User: What is the starting design, and how does it sit on its target?

Advisor: It is a 93-residue minibinder against maltose O-acetyltransferase from Planctomycetota.

Target: MLLRLFGARVHRKSRIHPSARIWAPWNLSVGADTSVGHHVDLYNVAPIYLGNRVTVSQETLLCTASHEITDPTMVLTRQSIRLEDESWACARSYLGPGVLLGRGAVAGACAVVTKSVEPWKVVAGNPAAVLKERKLCHV

Starting binder: DSDYFLQMFSPKDELEEYKAYKKKMLKLLKDNGFEFEKADEDGNSLLKFTADAETYDDFADFYDDADSFTIYLYFYYDDDEDAYMTKISAEAQ

Computed backbone of the complex, before any changes:
């Protein structure tokens, strides 16, 4: 896989759609059975860590960079983003700098996530807020 | 032939970061045993690198029976994206 040639730590059982954009492969870690969908933007000026069995659905933006709102010089800030195992960033969601999506957490479609999400919580809206707990069916 | 388009871009106002990008990518190819070959088209815009499968074996899990791997790097400015772009494709022999 080309990403590994350029320094990404991508598990061979992961699936990253070719249309995904990656700012810096060497700042990317992706675990096993994780999928990155169509037109996802991994804007990893600071590192992005995707755990195992993570789903990043189409058109999601993981944005590790911003500017200091109180600074008239618009100083660039950067903080890593981490999606823990079994978490899910739904389609067209936005995760901002420093966000940790806890194990099994879900950011709902089009959610604007600016704060970390506790394990097994579902957040939605802009700004995203806890909507409910995630419950999985038995198999 | 297995072509992969892997796009990485830098906004136009970050030219120095894009130059550092190019240096980093070229260093990674050299560190992994890829050797530069003359480009078939525009030598400044499209660069070709080759490594024997014995020298670089990380692709072996994806390309059975390959003897060598070729990487094409294309560095350009994209007017539609208003950004410096890097496109990458790979080929196994």
């Amino acid at each position: 896989m080309l990403l590994r040639l350029f320094g990404a730590r991508v598990h061979r059982k992961s699936r990253i759609h070719p249309s995904a954009r990656i700012w810096a492969p060497w700042n990317l870690s992706v675990g096993a059975d994780t999928s990155v969908g169509h037109h996802v933007d991994l804007y990893n000026v600071a590192p992005i860590y995707l755990g195992n069995r993570v789903t990043v659905s189409q058109e999601t933006l993981l944005c590790t960079a911003s500017h200091e709102i109180t600074d008239p010089t618009m100083v660039l800030t950067r903080q890593s983003i981490r999606l823990e195992d079994e978490s899910w960033a739904c389609a067209r969601s936005y995760l901002g700098p420093g966000v940790l999506l806890g194990r099994g957490a879900v950011a709902g479609a089009c959610a604007v996530v600016t704060k970390s999400v506790e394990p097994w919580k579902v957040v939605a809206g802009n700004p995203a807020a806890v909507l409910k707990e995630r419950k999985l069916c038995h198999v | 032939d297995s072509d992969y388009f892997l796009q990485m871009f830098s906004p136009k106002d970050e030219l120095e970061e894009y130059k550092a990008y190019k240096k980093k990518m070229l260093k990674l190819l050299k560190d992994n045993g890829f050797e530069f070959e003359k480009a078939d088209e525009d030598g400044n815009s499209l660069l070709k690198f080759t490594a024997d499968a014995e020298t670089y074996d990380d692709f072996a899990d994806f390309y059975d029976d390959a003897d060598s791997f070729t990487i094409y790097l294309y560095f350009y400015y994209d007017d539609d994206e208003d950004a410096y772009m890097t496109k990458i494709s790979a080929e196994a022999q």

Nothing here is measured in a lab; structures and outcomes alike are computed predictions.

The binder wraps the target's greasy N-terminal helix. Its Met25, Leu28, Leu29 and Ile88 meet target Phe6, while its Phe34, Tyr56 and Ile71 surround target Leu5. Nearby, its first strand and first helix lie against the target stretch from Arg21 to Trp26. Each variant changes the binder and is compared with the incumbent, the best design so far.

User: What does p.Tyr21Leu do?

Advisor: It is predicted to be tolerated, and the starting design remains the incumbent. Tyr21, in the first helix, hydrogen-bonds to the backbone of target Trp23 and leans on Trp26. Leucine cannot make that bond but rests against both rings, and new hydrogen bonds from binder Gln7 and Ser10 may compensate.

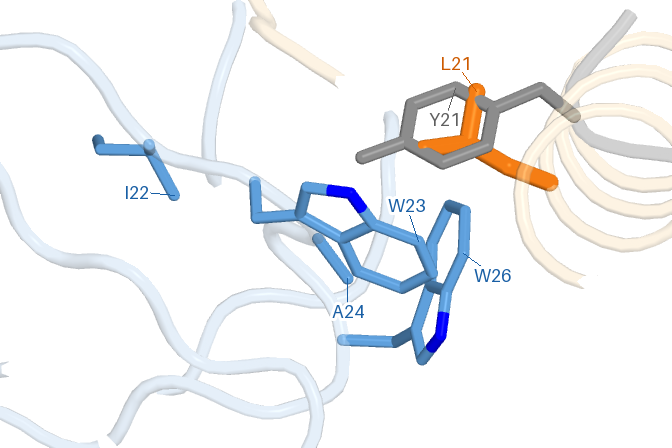
The p.Tyr21Leu site near target Trp23 and Trp26, with the old side chain gray, the new one orange and target residues blue. Dashes in these pictures mark polar contacts in a single prediction; the discussion ignores those that don't recur across predictions.

User: And p.Phe5Glu?

Advisor: Predicted binding is essentially unchanged. Either side chain at this first-strand position only grazes target Pro18, so its chemistry seems to matter little.

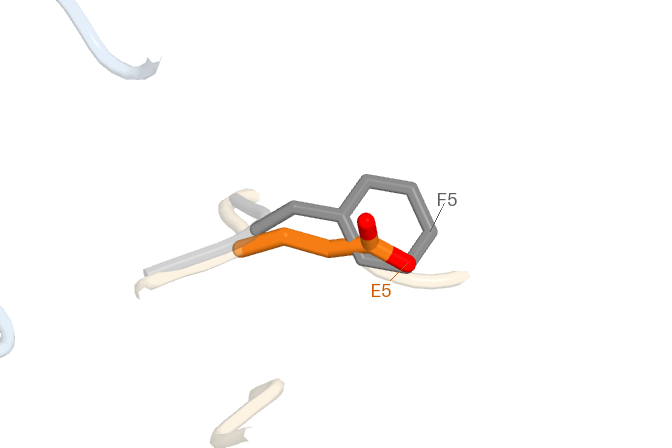
The p.Phe5Glu site, with no target residue near enough to be drawn.

User: What about p.Met25Leu/p.Tyr56Val?

Advisor: The pair is predicted to diminish binding. Met25 covers target Phe6 and the loop residue Tyr56 covers target Leu5, but the variant has no reliably placed complex. Poorer enclosure of the target helix is plausible, though this variant cannot separate the two changes.

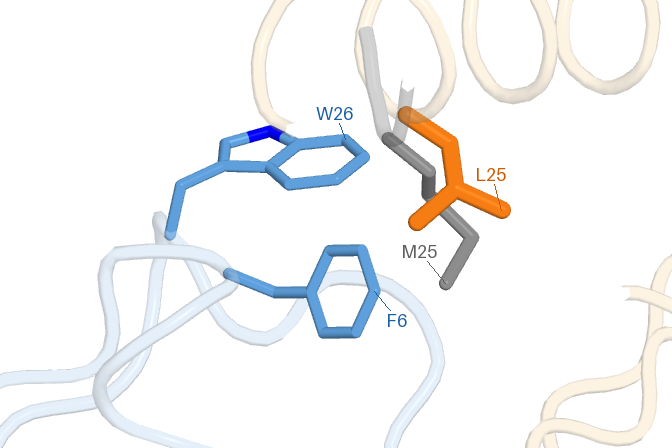
The p.Met25Leu change beside target Phe6 and Trp26.

User: How does p.Asp61Glu fare?

Advisor: It is predicted to be tolerated. Asp61, in the second helix, hardly reaches target Arg12. The longer glutamate forms a salt bridge with it, but without clear benefit, perhaps because water competes for such charges.

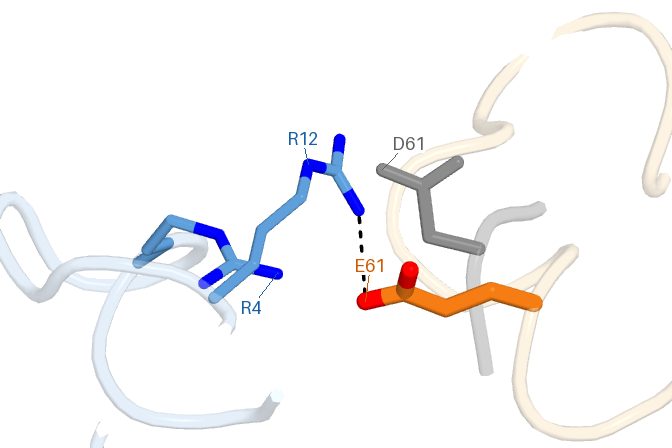
The p.Asp61Glu change with target Arg4 and Arg12.

User: And p.Asp61Asn?

Advisor: This too is predicted to be neutral. Asparagine brushes target Arg12 much as aspartate does, so the charge appears dispensable.

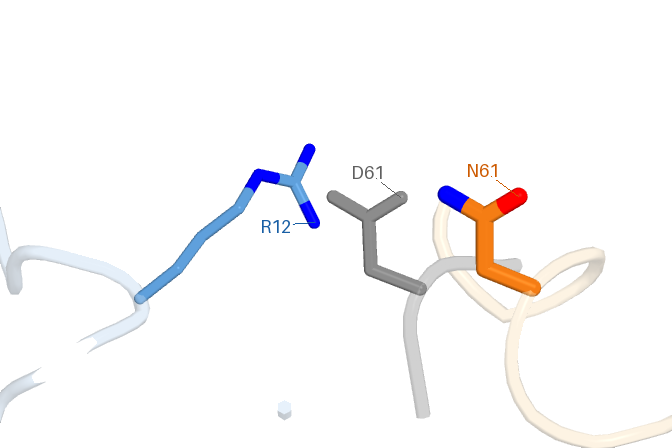
The p.Asp61Asn change with target Arg12.

User: What happens with p.Asp61Asn/p.Ile71Lys?

Advisor: The combination is predicted to be damaging. Ile71, on the fourth strand, sits against target Leu5, and the variant yields no dependable pose. Since Asn61 alone is tolerated, lysine is the likely cause: burying a charge beside a leucine is costly.

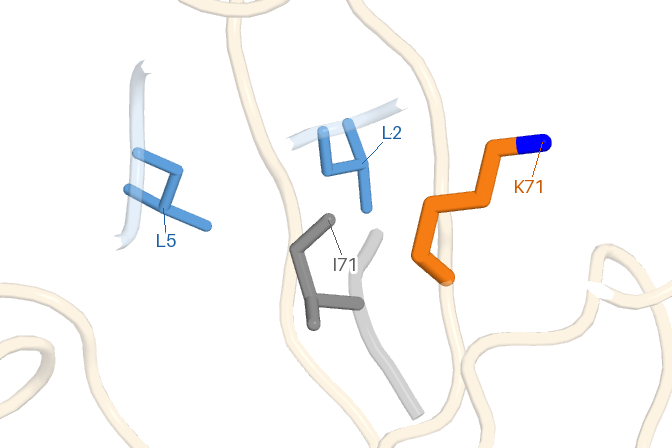
The p.Ile71Lys change near target Leu2 and Leu5.

User: What of p.Glu81Ile?

Advisor: The prediction shows little difference. The loop residue Glu81 gives up its salt bridge with target Arg21, and isoleucine finds no lasting partner. That particular bridge seems to contribute little.

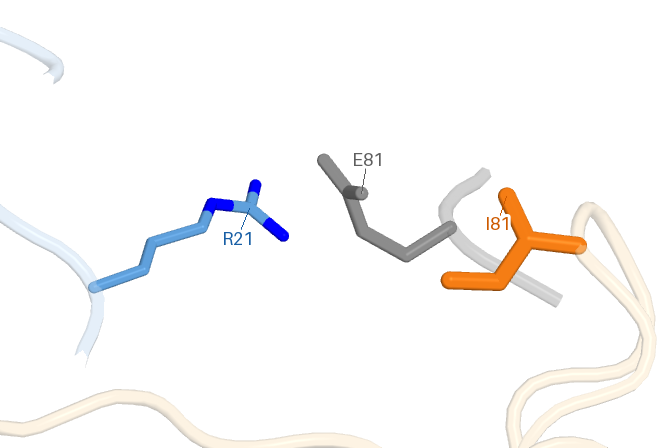
The p.Glu81Ile change with target Arg21.

User: And p.Glu17Asp/p.Leu28Ala?

Advisor: Together these first-helix changes are predicted to be tolerated. Position 17 loses a faint touch on target Trp23, while Ala28 keeps target Phe6 but lets go of Trp26. Neither lost contact looks essential, and the starting design is still the incumbent.

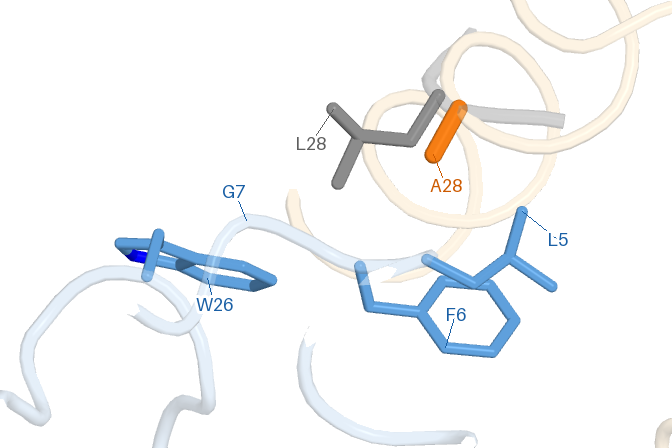
The p.Leu28Ala change near target Leu5, Phe6 and Trp26.

User: What does p.Tyr21Asn do?

Advisor: It is predicted to boost binding greatly, and this variant becomes the incumbent. Asparagine stays against target Trp26 without tyrosine's bond to the Trp23 backbone. Meanwhile binder Glu14 gains a hydrogen bond to target Trp23 and contact with Tyr43. A compact polar residue may let the neighboring loop settle closer; removing the ring is not enough, since leucine brings no gain.

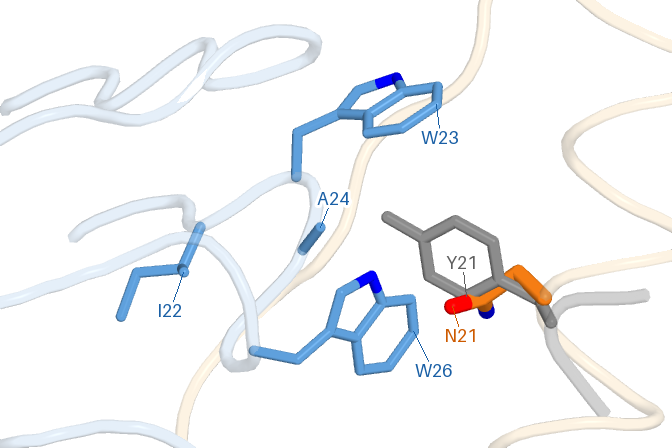
The p.Tyr21Asn change with target Ile22, Trp23, Ala24 and Trp26.

User: How about p.Ser10Thr/p.Ala83Glu?

Advisor: The pair is predicted to be advantageous and joins Asn21 in the new incumbent. Neither original residue holds a steady contact. Thr10, on the first strand, just reaches target Trp23, and Glu83, on the fifth, takes over the salt bridge to target Arg21 from Glu81. Binder Ser2 also pairs backbone to backbone with target Ile16. The gain cannot be assigned to either change alone.

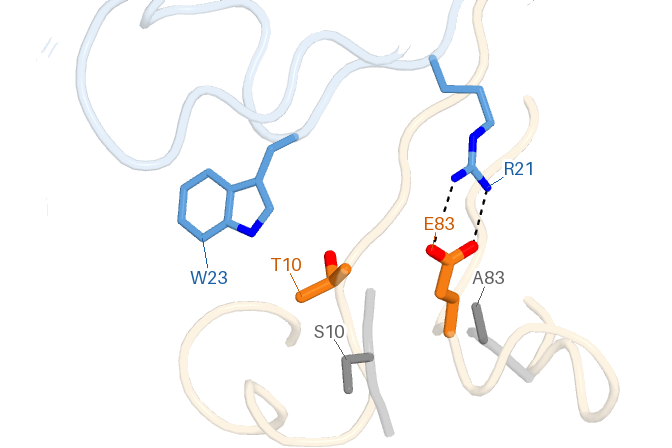
The p.Ser10Thr and p.Ala83Glu changes with target Arg21 and Trp23.

User: What about p.Gln7Asn/p.Lys24Arg?

Advisor: This variant is predicted to be severely damaging. In the incumbent, Gln7 hydrogen-bonds to the backbones of target Ser19 and Ile22. Asn7 loses both bonds and keeps only contact with Arg21, whereas Arg24 lies on target Trp26 as lysine does. The binder shifts, and its Ser2 leaves target Ile16. The shorter amide is the likelier cause, although it is not tested alone.

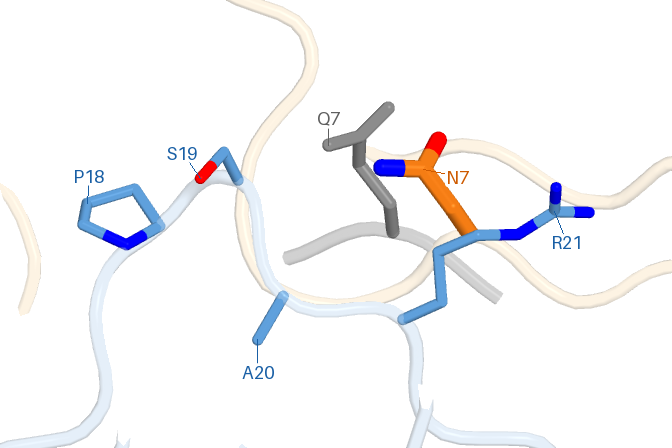
The p.Gln7Asn change near target Pro18, Ser19, Ala20 and Arg21.

User: And p.Glu81Lys?

Advisor: It is predicted to be tolerated, and the incumbent stays. Glu81 no longer has a steady partner. Lysine brings a positive charge near target Arg21, but a flexible loop side chain can probably soften the repulsion.

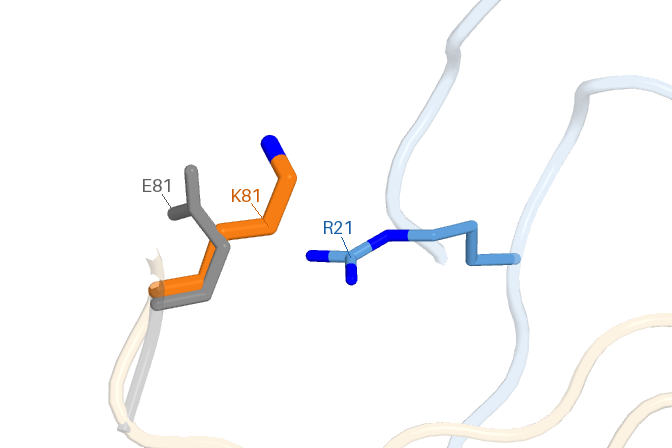
The p.Glu81Lys change with target Arg21.

User: What does p.Glu83Asp do?

Advisor: Predicted binding is sharply diminished. Aspartate keeps the charge but is one carbon shorter, and the salt bridge to target Arg21 disappears. The binder moves, and its Ser2 releases target Ile16. Reach appears to matter here, though the lost bridge may not explain the whole drop, since earlier designs manage with alanine.

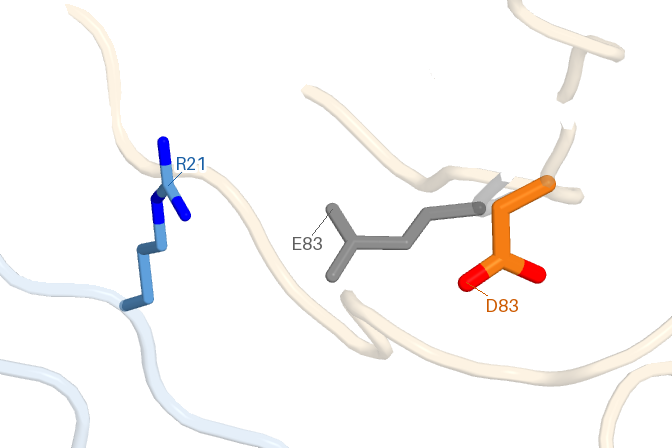
The p.Glu83Asp change with target Arg21.

User: How does p.Glu14Lys fare?

Advisor: The charge reversal is predicted to be damaging. From its loop, Glu14 hydrogen-bonds to target Trp23 and Tyr43 and touches Leu76. Lysine lies against Trp23 and Leu76 but makes neither bond, which suggests that these ring NH and hydroxyl groups favor an acceptor.

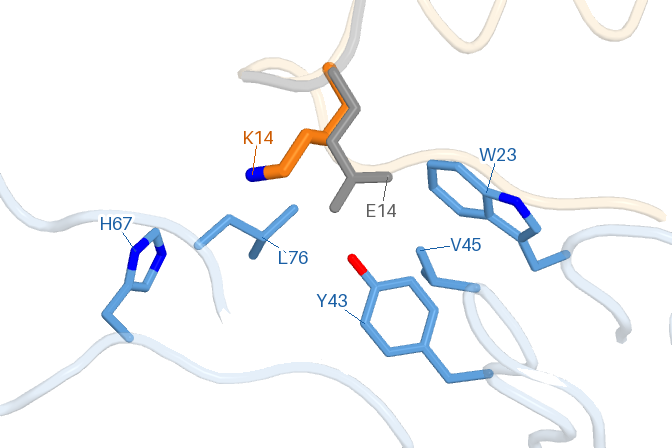
The p.Glu14Lys change among target Trp23, Tyr43 and Leu76.

User: And p.Phe59Asp?

Advisor: It is predicted to be tolerated, with no gain over the incumbent. This second-helix position trades contact with target Met1 for a salt bridge to Arg4, while binder Asp61 loses one to target Arg12. The site apparently borders both greasy and charged surface.

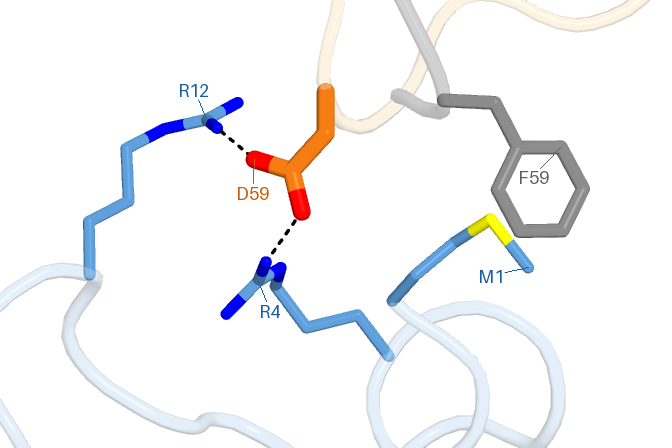
The p.Phe59Asp change with target Met1, Arg4 and Arg12, the old binder laid onto the new pose.

User: What about p.Met25Leu alone?

Advisor: Binding is predicted to stay about level, so the change is not kept. Leucine still covers target Phe6, though it loses methionine's contact with Trp26. This points toward Val56 as the trouble in the earlier pair, with the caveat that the incumbent has since changed.

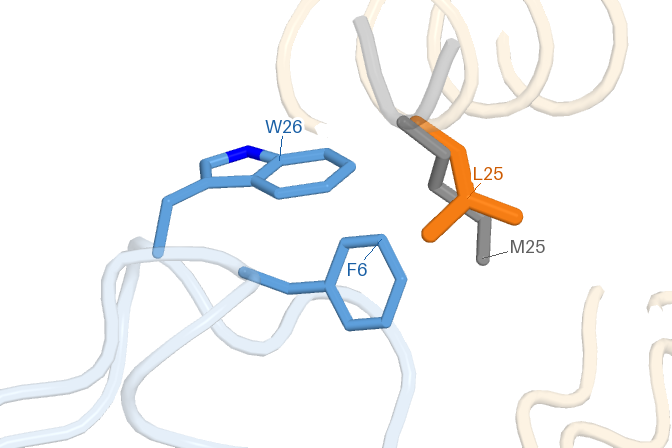
The p.Met25Leu change with target Phe6 and Trp26.

User: What happens with p.Tyr4Trp/p.Phe59Val?

Advisor: These changes are predicted to diminish binding. Position 4, in the opening loop, goes from skimming target Met1 and Leu2 to skimming Pro18, and position 59 moves from Met1 to Leu2. Binder Ser2 detaches from target Ile16. Because position 59 accepts aspartate, the bulky tryptophan may be disturbing the binder's N-terminus, but neither change is isolated.

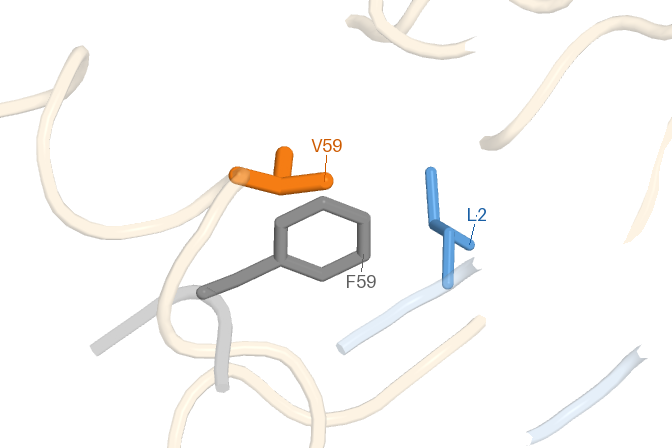
The p.Phe59Val change with target Leu2, the old binder laid onto the new pose.

User: And p.Phe9Trp/p.Ile71Val?

Advisor: The pair is predicted to be damaging. Phe9, on the first strand, nestles among target Arg21, Ile22, Asp41, Leu42 and Tyr43. Tryptophan keeps most of these contacts and the backbone bond to Ile22, but loses Leu42. The smaller Val71 no longer holds target Leu5, and binder Ser2 again leaves target Ile16. Crowding at one site or a gap at the other could be responsible.

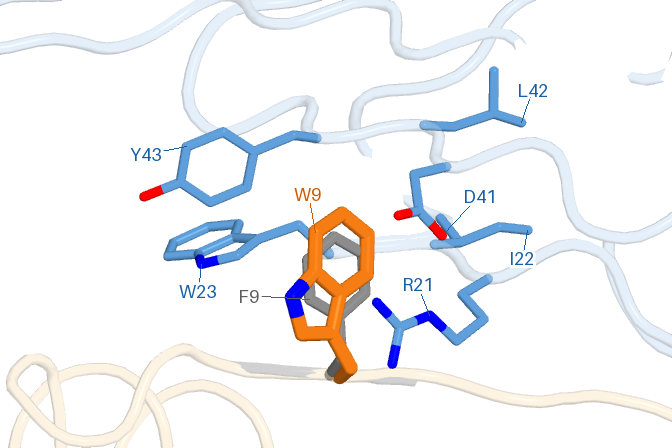
The p.Phe9Trp change among target Arg21, Ile22, Asp41, Leu42 and Tyr43.

User: Which design is best overall?

Advisor: The one carrying p.Ser10Thr/p.Tyr21Asn/p.Ala83Glu, which is predicted to bind far better than the start and has a confidently modelled interface. In it, Asn21 also hydrogen-bonds to the backbone of target Trp23.

Final binder: DSDYFLQMFTPKDELEEYKANKKKMLKLLKDNGFEFEKADEDGNSLLKFTADAETYDDFADFYDDADSFTIYLYFYYDDDEDEYMTKISAEAQ

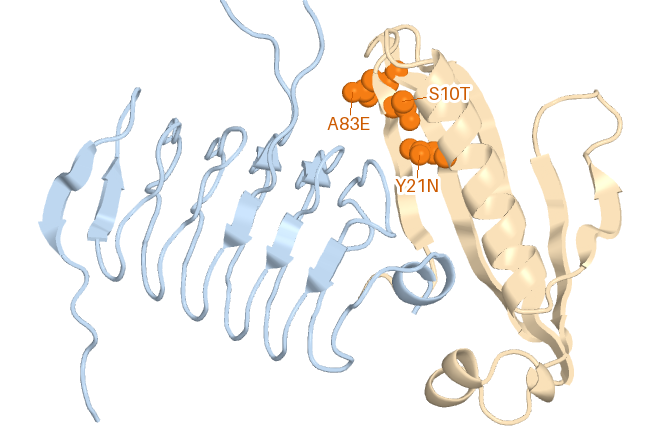
The whole final complex, with the target pale blue, the binder pale orange and side chains that differ from the start as orange spheres.

User: So what does this target want from a binder?

Advisor: The predictions favor a hydrophobic cradle for target Leu5 and Phe6, including binder Tyr56, Ile71 and methionine or leucine at 25. They also favor backbone pairing, from binder Gln7 and Phe9 to target Ile22 and from binder Ser2 to target Ile16; the latter is lost in several damaging variants.

Around target Arg21, Trp23 and Tyr43, the preference is for well-placed polar groups on the binder: a compact asparagine at 21, a hydrogen-bond acceptor such as glutamate at 14, and glutamate's full reach at 83. Binder positions 5, 59, 61 and 81 are more forgiving.

The predictions argue against lysine at binder positions 14 or 71 and aspartate at 83. Less certainly, since these come only from paired changes, they disfavor shortening Gln7, shrinking Tyr56 or Ile71, and placing tryptophan at 4 or 9.